# Fitting a nanobody to a molybdopterin synthase sulfur carrier subunit

A site that sets hydrophobic side chains beside carboxylates poses a chemical problem: a binder has to cover the nonpolar surface while leaving each charge with water or a partner. The molybdopterin synthase sulfur carrier subunit of *Pyrenophora tritici-repentis* offers such a site. Every structure here comes from a prediction model and every effect from its rating of the interface, so nothing is measured.

Target sequence: MAPGKAPAGHFSILYFAAASTFTGKTSEHLPAPVRARHVFTMLEERYPGIGDKVLSSCAVTVNLEYVDIGEEDAEQQIEEGDEVAIIPPVSSG

Starting nanobody: QLQLVESGGGLVQAGGSMRLSCAASRNTLNDIVGWHRQAPGKQRELVAKILITITRYADSVKGRFTISRDNTKNTVYLQMNSLKVEDTAVYYCAAFDFRIKKEYWGQGTQVTVSS

This is the structural model for those sequences.
């Protein structure tokens, strides 16, 4: 079940598949604002090892728009009330 | 290559309900699939979109429209309740394939809401 509305000054983050397994959560609220590239830093601080084990291959969305964390979109600011999703891609067989 | 085919449009009285279907030629679970609409003389606007279990809606349709999916049929639905004349538009299904960064569109289906 997804969490309710984020508290003031926070955004919502949703974890799918391996991201949910690694964090032990389906979702949580994190402090906003933050630049998209800094989200991975926040996650590594909270969940040591998540970068190499999960995030290196994940798709990320902000309000259901894909964001390329390593590219120009990484400068996008995530605001209070935004919804971020961490989606490990399905391996092609 | 992804083909999208909309169906379910037509004429409906204000206050009525209608369900649109968007049948895809492959599984789109990990694609962003959305409904857009374009009324005469207006720009195309997003109505609703879905990725996995995450949904988002335009403010003008919140509480009245529901996007959903049936993965066994590769189909995404738009349930439209409490329809208003201003919902009259051509409704388009679109999908964005993240892996190749390509957007696909259906042909559109007309929804006409009469007063």
């Amino acid at each position: 079940m997804a969490p309710g509305k984020a508290p003031a000054g926070h955004f919502s983050i949703l974890y799918f598949a391996a991201a949910s397994t690694f964090t032990g959560k389906t979702s949580e609220h994190l402090p906003a604002p933050v630049r998209a590239r800094h989200v991975f830093t926040m996650l590594e601080e909270r969940y040591p090892g998540i970068g190499d084990k999960v995030l290196s291959s994940c798709a990320v969305t902000v309000n259901l728009e894909y964001v390329d964390i390593g590219e120009e979109d990484a400068e996008q600011q995530i605001e209070e009330g935004d919804e971020v999703a961490i989606i490990p891609p399905v391996s092609s067989g | 290559q992804l083909q999208l085919v909309e169906s379910g449009g037509g004429l409906v009285q204000a206050g009525g309900s209608m369900r649109l279907s968007c049948a895809a030629s492959r599984n789109t679970l990990n694609d962003i699939v959305g409904w857009h609409r374009q009324a005469p003389g207006k720009q195309r606007e997003l109505v609703a979109k879905i990725l996995i279990t995450i949904t988002r809606y335009a403010d003008s349709v919140k509480g009245r429209f529901t996007i959903s999916r049936d993965n066994t049929k590769n189909t995404v639905y738009l349930q439209m309740n409490s329809l208003k004349v201003e919902d009259t538009a051509v409704y388009y299904c679109a999908a964005f394939d993240f892996r190749i960064k390509k957007e696909y569109w259906g042909q559109g289906t007309q929804v006409t809401v009469s007063s």

Residues are numbered sequentially along each chain, without an antibody scheme. The target's strands present L14, F16, A59 and I87, its loop from N63 to D68 mixes nonpolar and polar groups, and its tail carries P89, V90 and S92. Each mutant is made from, and compared with, the best design so far, called the parent sequence.

## The binder's CDR3 and CDR1 loops

R99F replaces a CDR3 arginine that has no consistent partner on the target. The substitution is predicted to be neutral and is not kept. The ring rests against target P89 and V90, but binder N30, R56 and K101 lose polar contacts, which may offset the new packing.

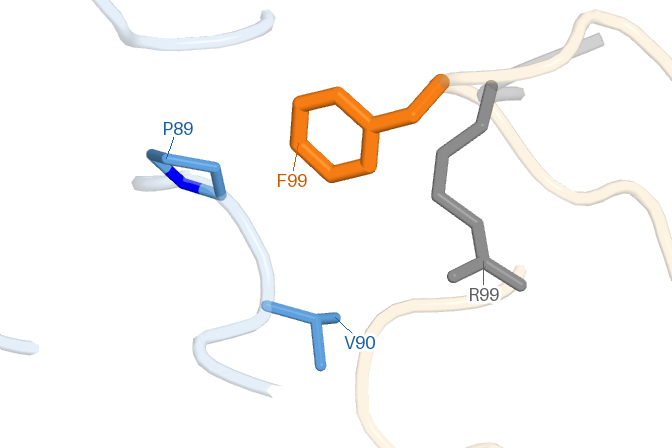
R99F near target P89 and V90, with the old side chain gray, the new one orange and target residues blue. In every panel, a dashed line is a polar contact in that particular model; some don't hold up in repeat predictions, and the text doesn't count them.

I32L alters a CDR1 residue that lies against target Y66. This mutant comes out behind in the prediction and is dropped. The model cannot place it reliably, so there are no new contacts to interpret. Possibly leucine's branch, one carbon farther from the backbone, fits this space poorly.

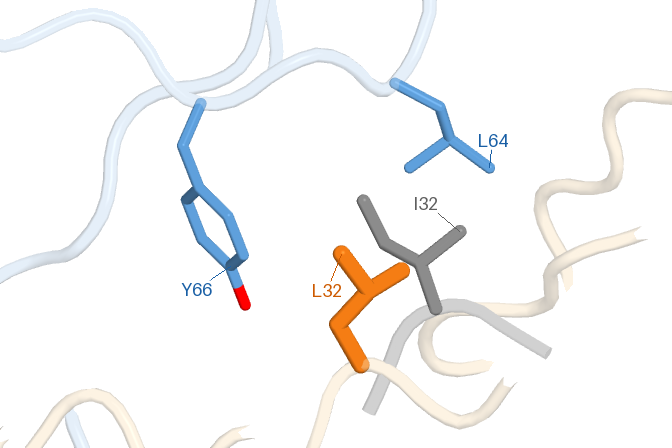
I32L beside target L64 and Y66.

T28S removes a methyl group from a CDR1 residue with no lasting target contact. The prediction is essentially unchanged, and threonine stays. Serine also remains out of contact, which probably explains the indifference despite some shifts elsewhere.

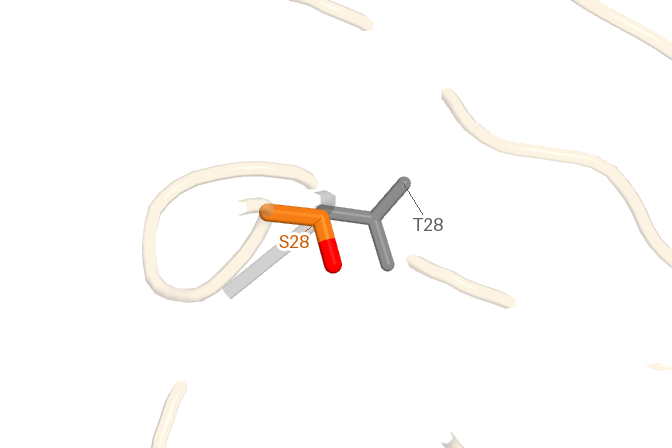
T28S, with no target residue near enough to be drawn.

## The hydrophobic patch and its acidic neighbors

In CDR2, I52 covers target F16 and I87, and I52L swaps it for its isomer. The two are level by the score, so the parent sequence stands. Leucine reaches the same partners, suggesting that this spot accepts either branching pattern.

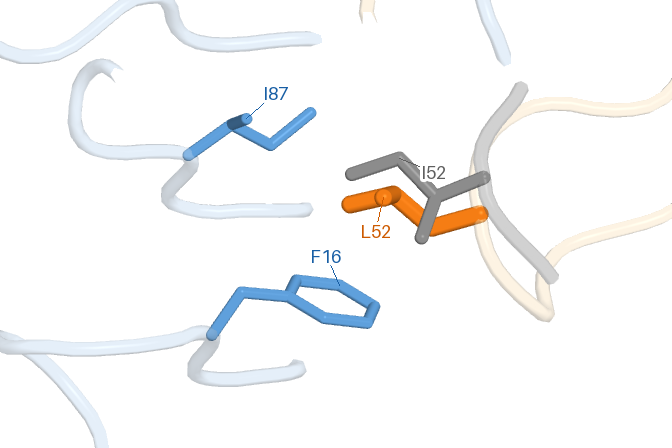
I52L with target F16 and I87.

F98W enlarges the CDR3 ring that sits on target A59 and Y66. It is computed to be neutral and is set aside. Tryptophan keeps those partners and adds target C58, while binder R56 loses its hydrogen bond to target N63. A wider footprint does not guarantee a better prediction.

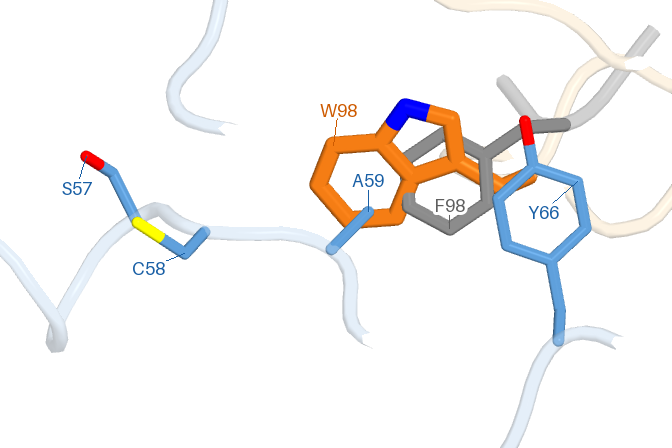
F98W among target S57, C58, A59 and Y66.

I54K puts a charge on the CDR2 residue nestled among target L14, F16 and L64. The substitution is predicted to be deleterious and is discarded. No dependable binding arrangement emerges. The likely cost is stripping water from an ammonium group in largely nonpolar surroundings.

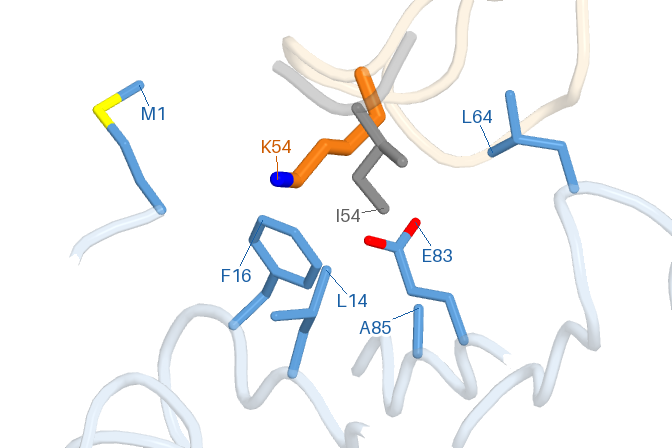
I54K and nearby target residues, including L14, F16, L64 and E83.

K49H replaces a CDR2 lysine that forms a salt bridge with target E65, hydrogen-bonds to the backbone of N63 and L64, and leans on L64. Histidine is expected to hurt, so lysine remains. The modelled complex becomes too uncertain to read. Being shorter and mostly uncharged, histidine probably cannot serve the carboxylate and backbone oxygens together.

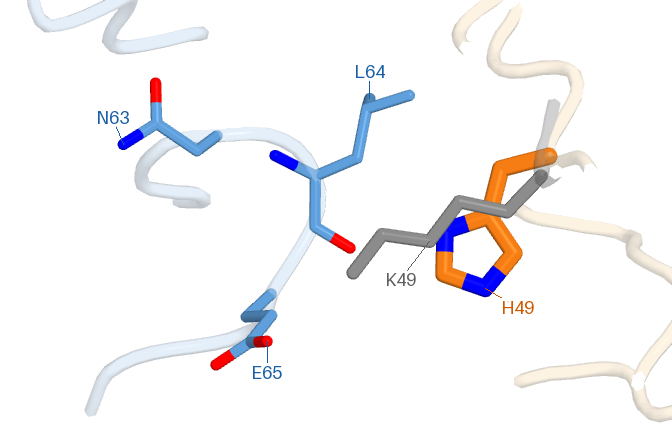
K49H facing target N63, L64 and E65.

K101R changes the CDR3 cation paired with target D68. The mutant comes out even and is not adopted. Arginine forms the same salt bridge, so the two bases appear interchangeable here.

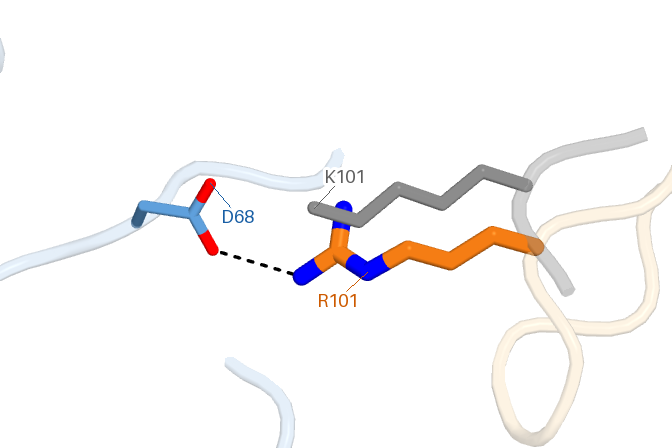
K101R opposite target D68.

I54L reshapes the binder side chain that meets target L14, F16 and L64. It is slightly superior by the score, and this mutant becomes the parent sequence. Leucine touches F16 and L64 but not L14 in this model, so the contacts alone do not explain the gain. Together with the lysine result, it suggests a preference for a nonpolar side chain, with shape as a finer adjustment.

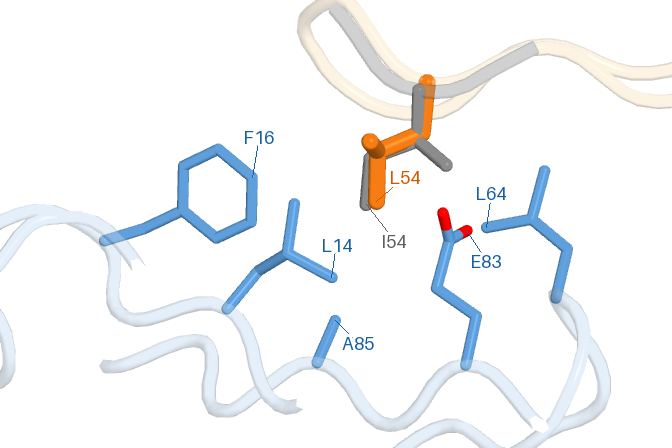
I54L with target L14, F16, L64, E83 and A85.

## Contacts with target F16, D68 and Y66

With L54 in place, I52L is made again at the position covering target F16 and I87. Once more it is predicted to be neutral, and isoleucine is retained. Leucine preserves the local packing, and the accompanying rearrangement of CDR1 and CDR3 contacts seems to balance out.

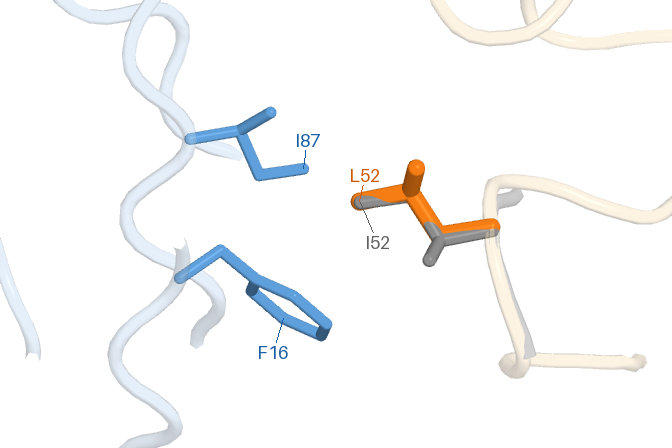
I52L in the L54 background, beside target F16 and I87.

K101Q removes the binder charge that pairs with target D68. The computed effect is negligible, and the parent sequence is unchanged. Glutamine finds no regular partner, while binder R99 gains a hydrogen bond to the backbone of target V90. The salt bridge may be worth little, as is common when water competes for both ions.

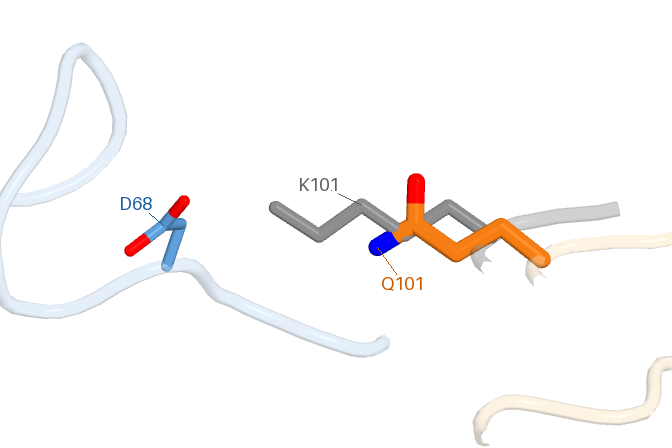
K101Q near target D68.

F96W expands a CDR3 ring that contacts target Y66. It is expected neither to help nor to hurt, and is left behind. Tryptophan still meets Y66, while binder R99 gains hydrogen bonds to the target's tail and binder K101 loses its salt bridge. There seems to be room for either ring.

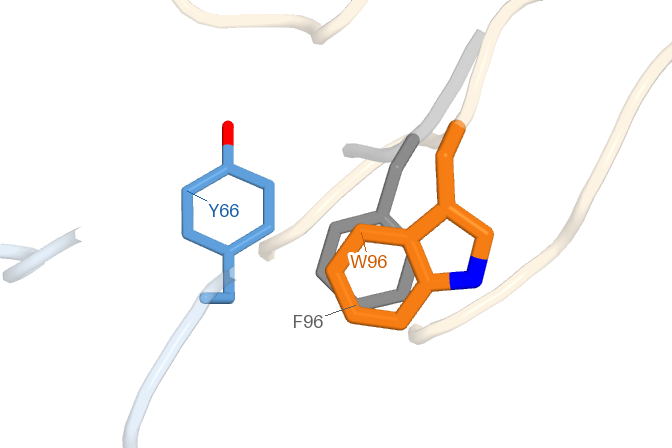
F96W against target Y66.

## The target loop from N63 to D68

R56L replaces a CDR2 arginine that lies along target N63 and L64 and hydrogen-bonds to N63. The substitution is computed to be unfavorable and is rejected. Leucine touches both residues without the hydrogen bond. In addition, binder L51 loses target I87 and binder I52 loses target F16, so leucine may disturb how CDR2 sits on the strands.

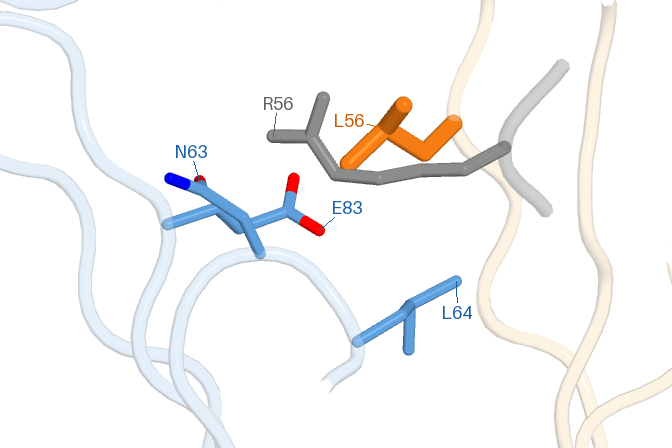
R56L with target N63, L64 and E83.

I32K introduces a cation where the binder's isoleucine meets target Y66. The mutant ties with the parent sequence in the prediction and is not carried forward. Lysine maintains the Y66 contact, pairs with target E65 and hydrogen-bonds to the L64 backbone, while binder R56 loses target N63. An unbranched, flexible chain may adapt to this space more readily than leucine does.

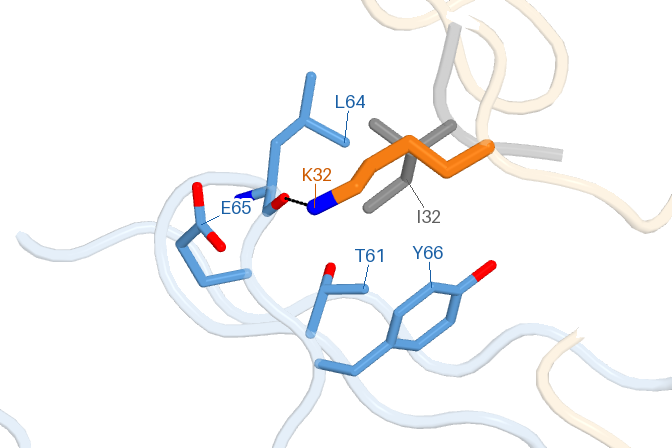
I32K among target T61, L64, E65 and Y66.

R56T puts a short polar residue in place of the arginine on target N63 and L64. It is predicted to be neutral, and arginine stays. Threonine only grazes L64, and the other contacts hold. Arginine's hydrogen bond therefore looks dispensable, and the leucine penalty more plausibly reflects disturbed packing nearby.

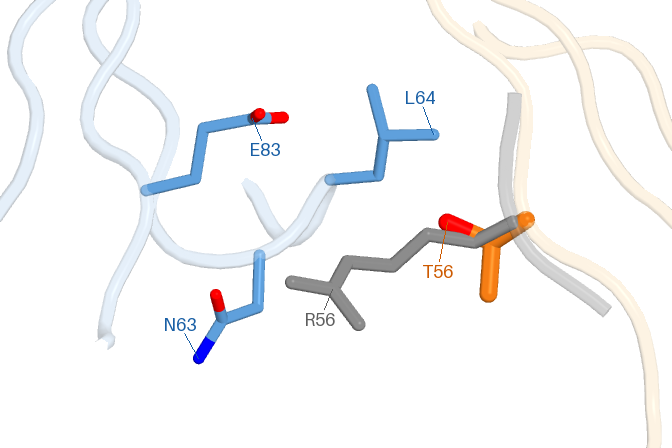
R56T beside target N63, L64 and E83.

K101R returns, now in the L54 background, at the lysine paired with target D68. The score again shows no real difference, so lysine is kept. Arginine preserves the salt bridge. Since lysine, arginine and glutamine fare alike, this position appears permissive.

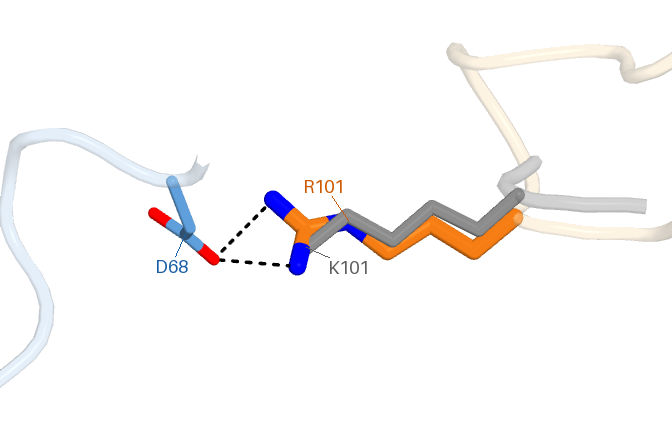
K101R in the L54 background, with target D68.

## Around target I87 and the tail

N30V replaces a CDR1 asparagine that, in the current parent sequence, touches target V90, hydrogen-bonds to the P88 backbone and bonds through its own backbone to Y66. The mutant comes out level in the prediction and is not retained. Valine settles against target I87 and V90, but among other shifts binder K49 loses its salt bridge to target E65. Nonpolar gains may cancel polar losses.

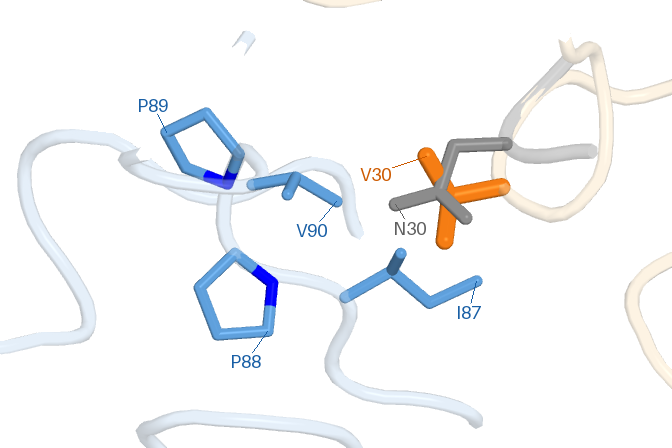
N30V along target I87, P88, P89 and V90.

L51A trims a CDR2 leucine that presses on target L64 and I87. The mutant comes out far ahead in the prediction and becomes the parent sequence. Alanine scarcely reaches either residue. However, binder F98 now contacts target I87, and binder N30 trades its bond to Y66 for contact with P89 and a hydrogen bond to the V90 backbone. A reasonable inference is that leucine acts as a wedge, and removing it lets the other loops seat better.

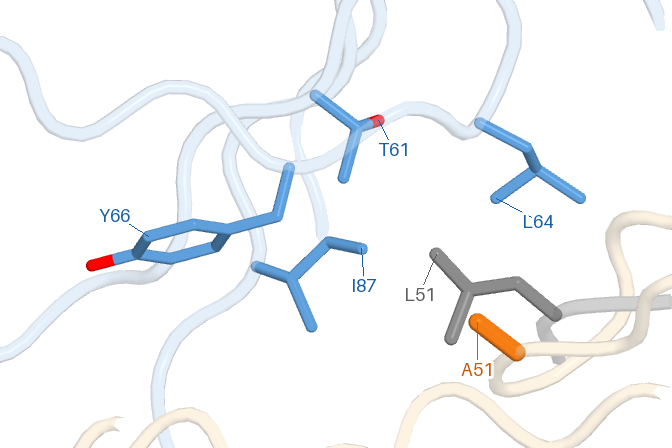
L51A with target T61, L64, Y66 and I87.

F98M exchanges the CDR3 ring, now against target A59, Y66, I87 and P89, for a flexible thioether. It is predicted to be slightly beneficial and is kept. Methionine holds A59, Y66 and I87, although both it and binder N30 lose P89. The contacts offer no clear explanation, but a pliable chain may follow this surface more comfortably than either aromatic ring.

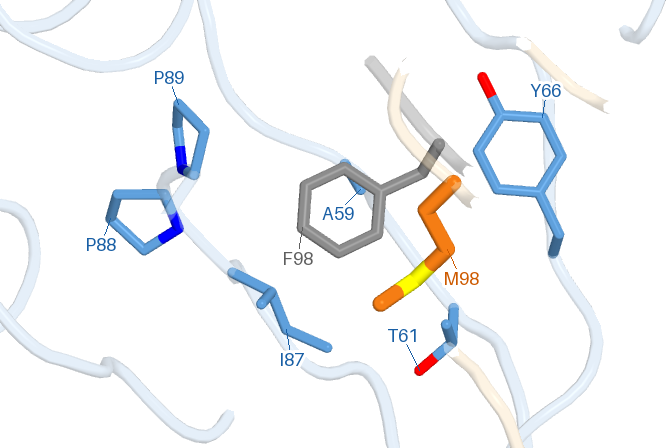
F98M and surrounding target residues, including A59, Y66, I87 and P89.

## The interface as a whole

The best design combines I54L, L51A and F98M. It is far superior to the starting nanobody by the score, although confidence in its predicted interface is only moderate.

Final sequence: QLQLVESGGGLVQAGGSMRLSCAASRNTLNDIVGWHRQAPGKQRELVAKIAITLTRYADSVKGRFTISRDNTKNTVYLQMNSLKVEDTAVYYCAAFDMRIKKEYWGQGTQVTVSS

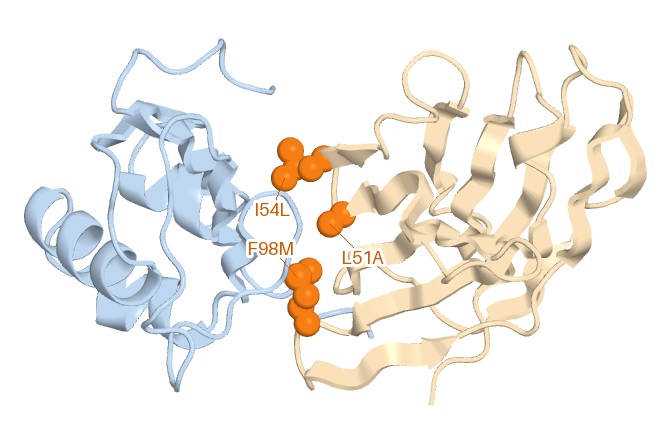
The final complex, with the target pale blue, the binder pale orange and side chains that differ from the start as orange spheres.

The predictions favor a binder that covers target L14, F16, L64 and I87 with aliphatic CDR2 side chains: isoleucine or leucine at 52, and leucine by a small margin at 54. The largest gain comes from a small residue, alanine, at 51. Target Y66 is flanked by binder I32, an aromatic ring at 96 and a nonpolar residue at 98, where methionine has a slight edge.

Among the polar contacts, the predictions most clearly favor binder K49, which engages target E65 and the adjacent backbone. Binder R56 and K101 pair with target E83 and D68 in the final model, yet in an earlier background they accept threonine and glutamine, respectively. Binder positions 28, 30 and 99 also tolerate the substitutions tried. The choices to avoid, by these predictions, are lysine at 54, histidine at 49, and leucine at 32, 51 or 56.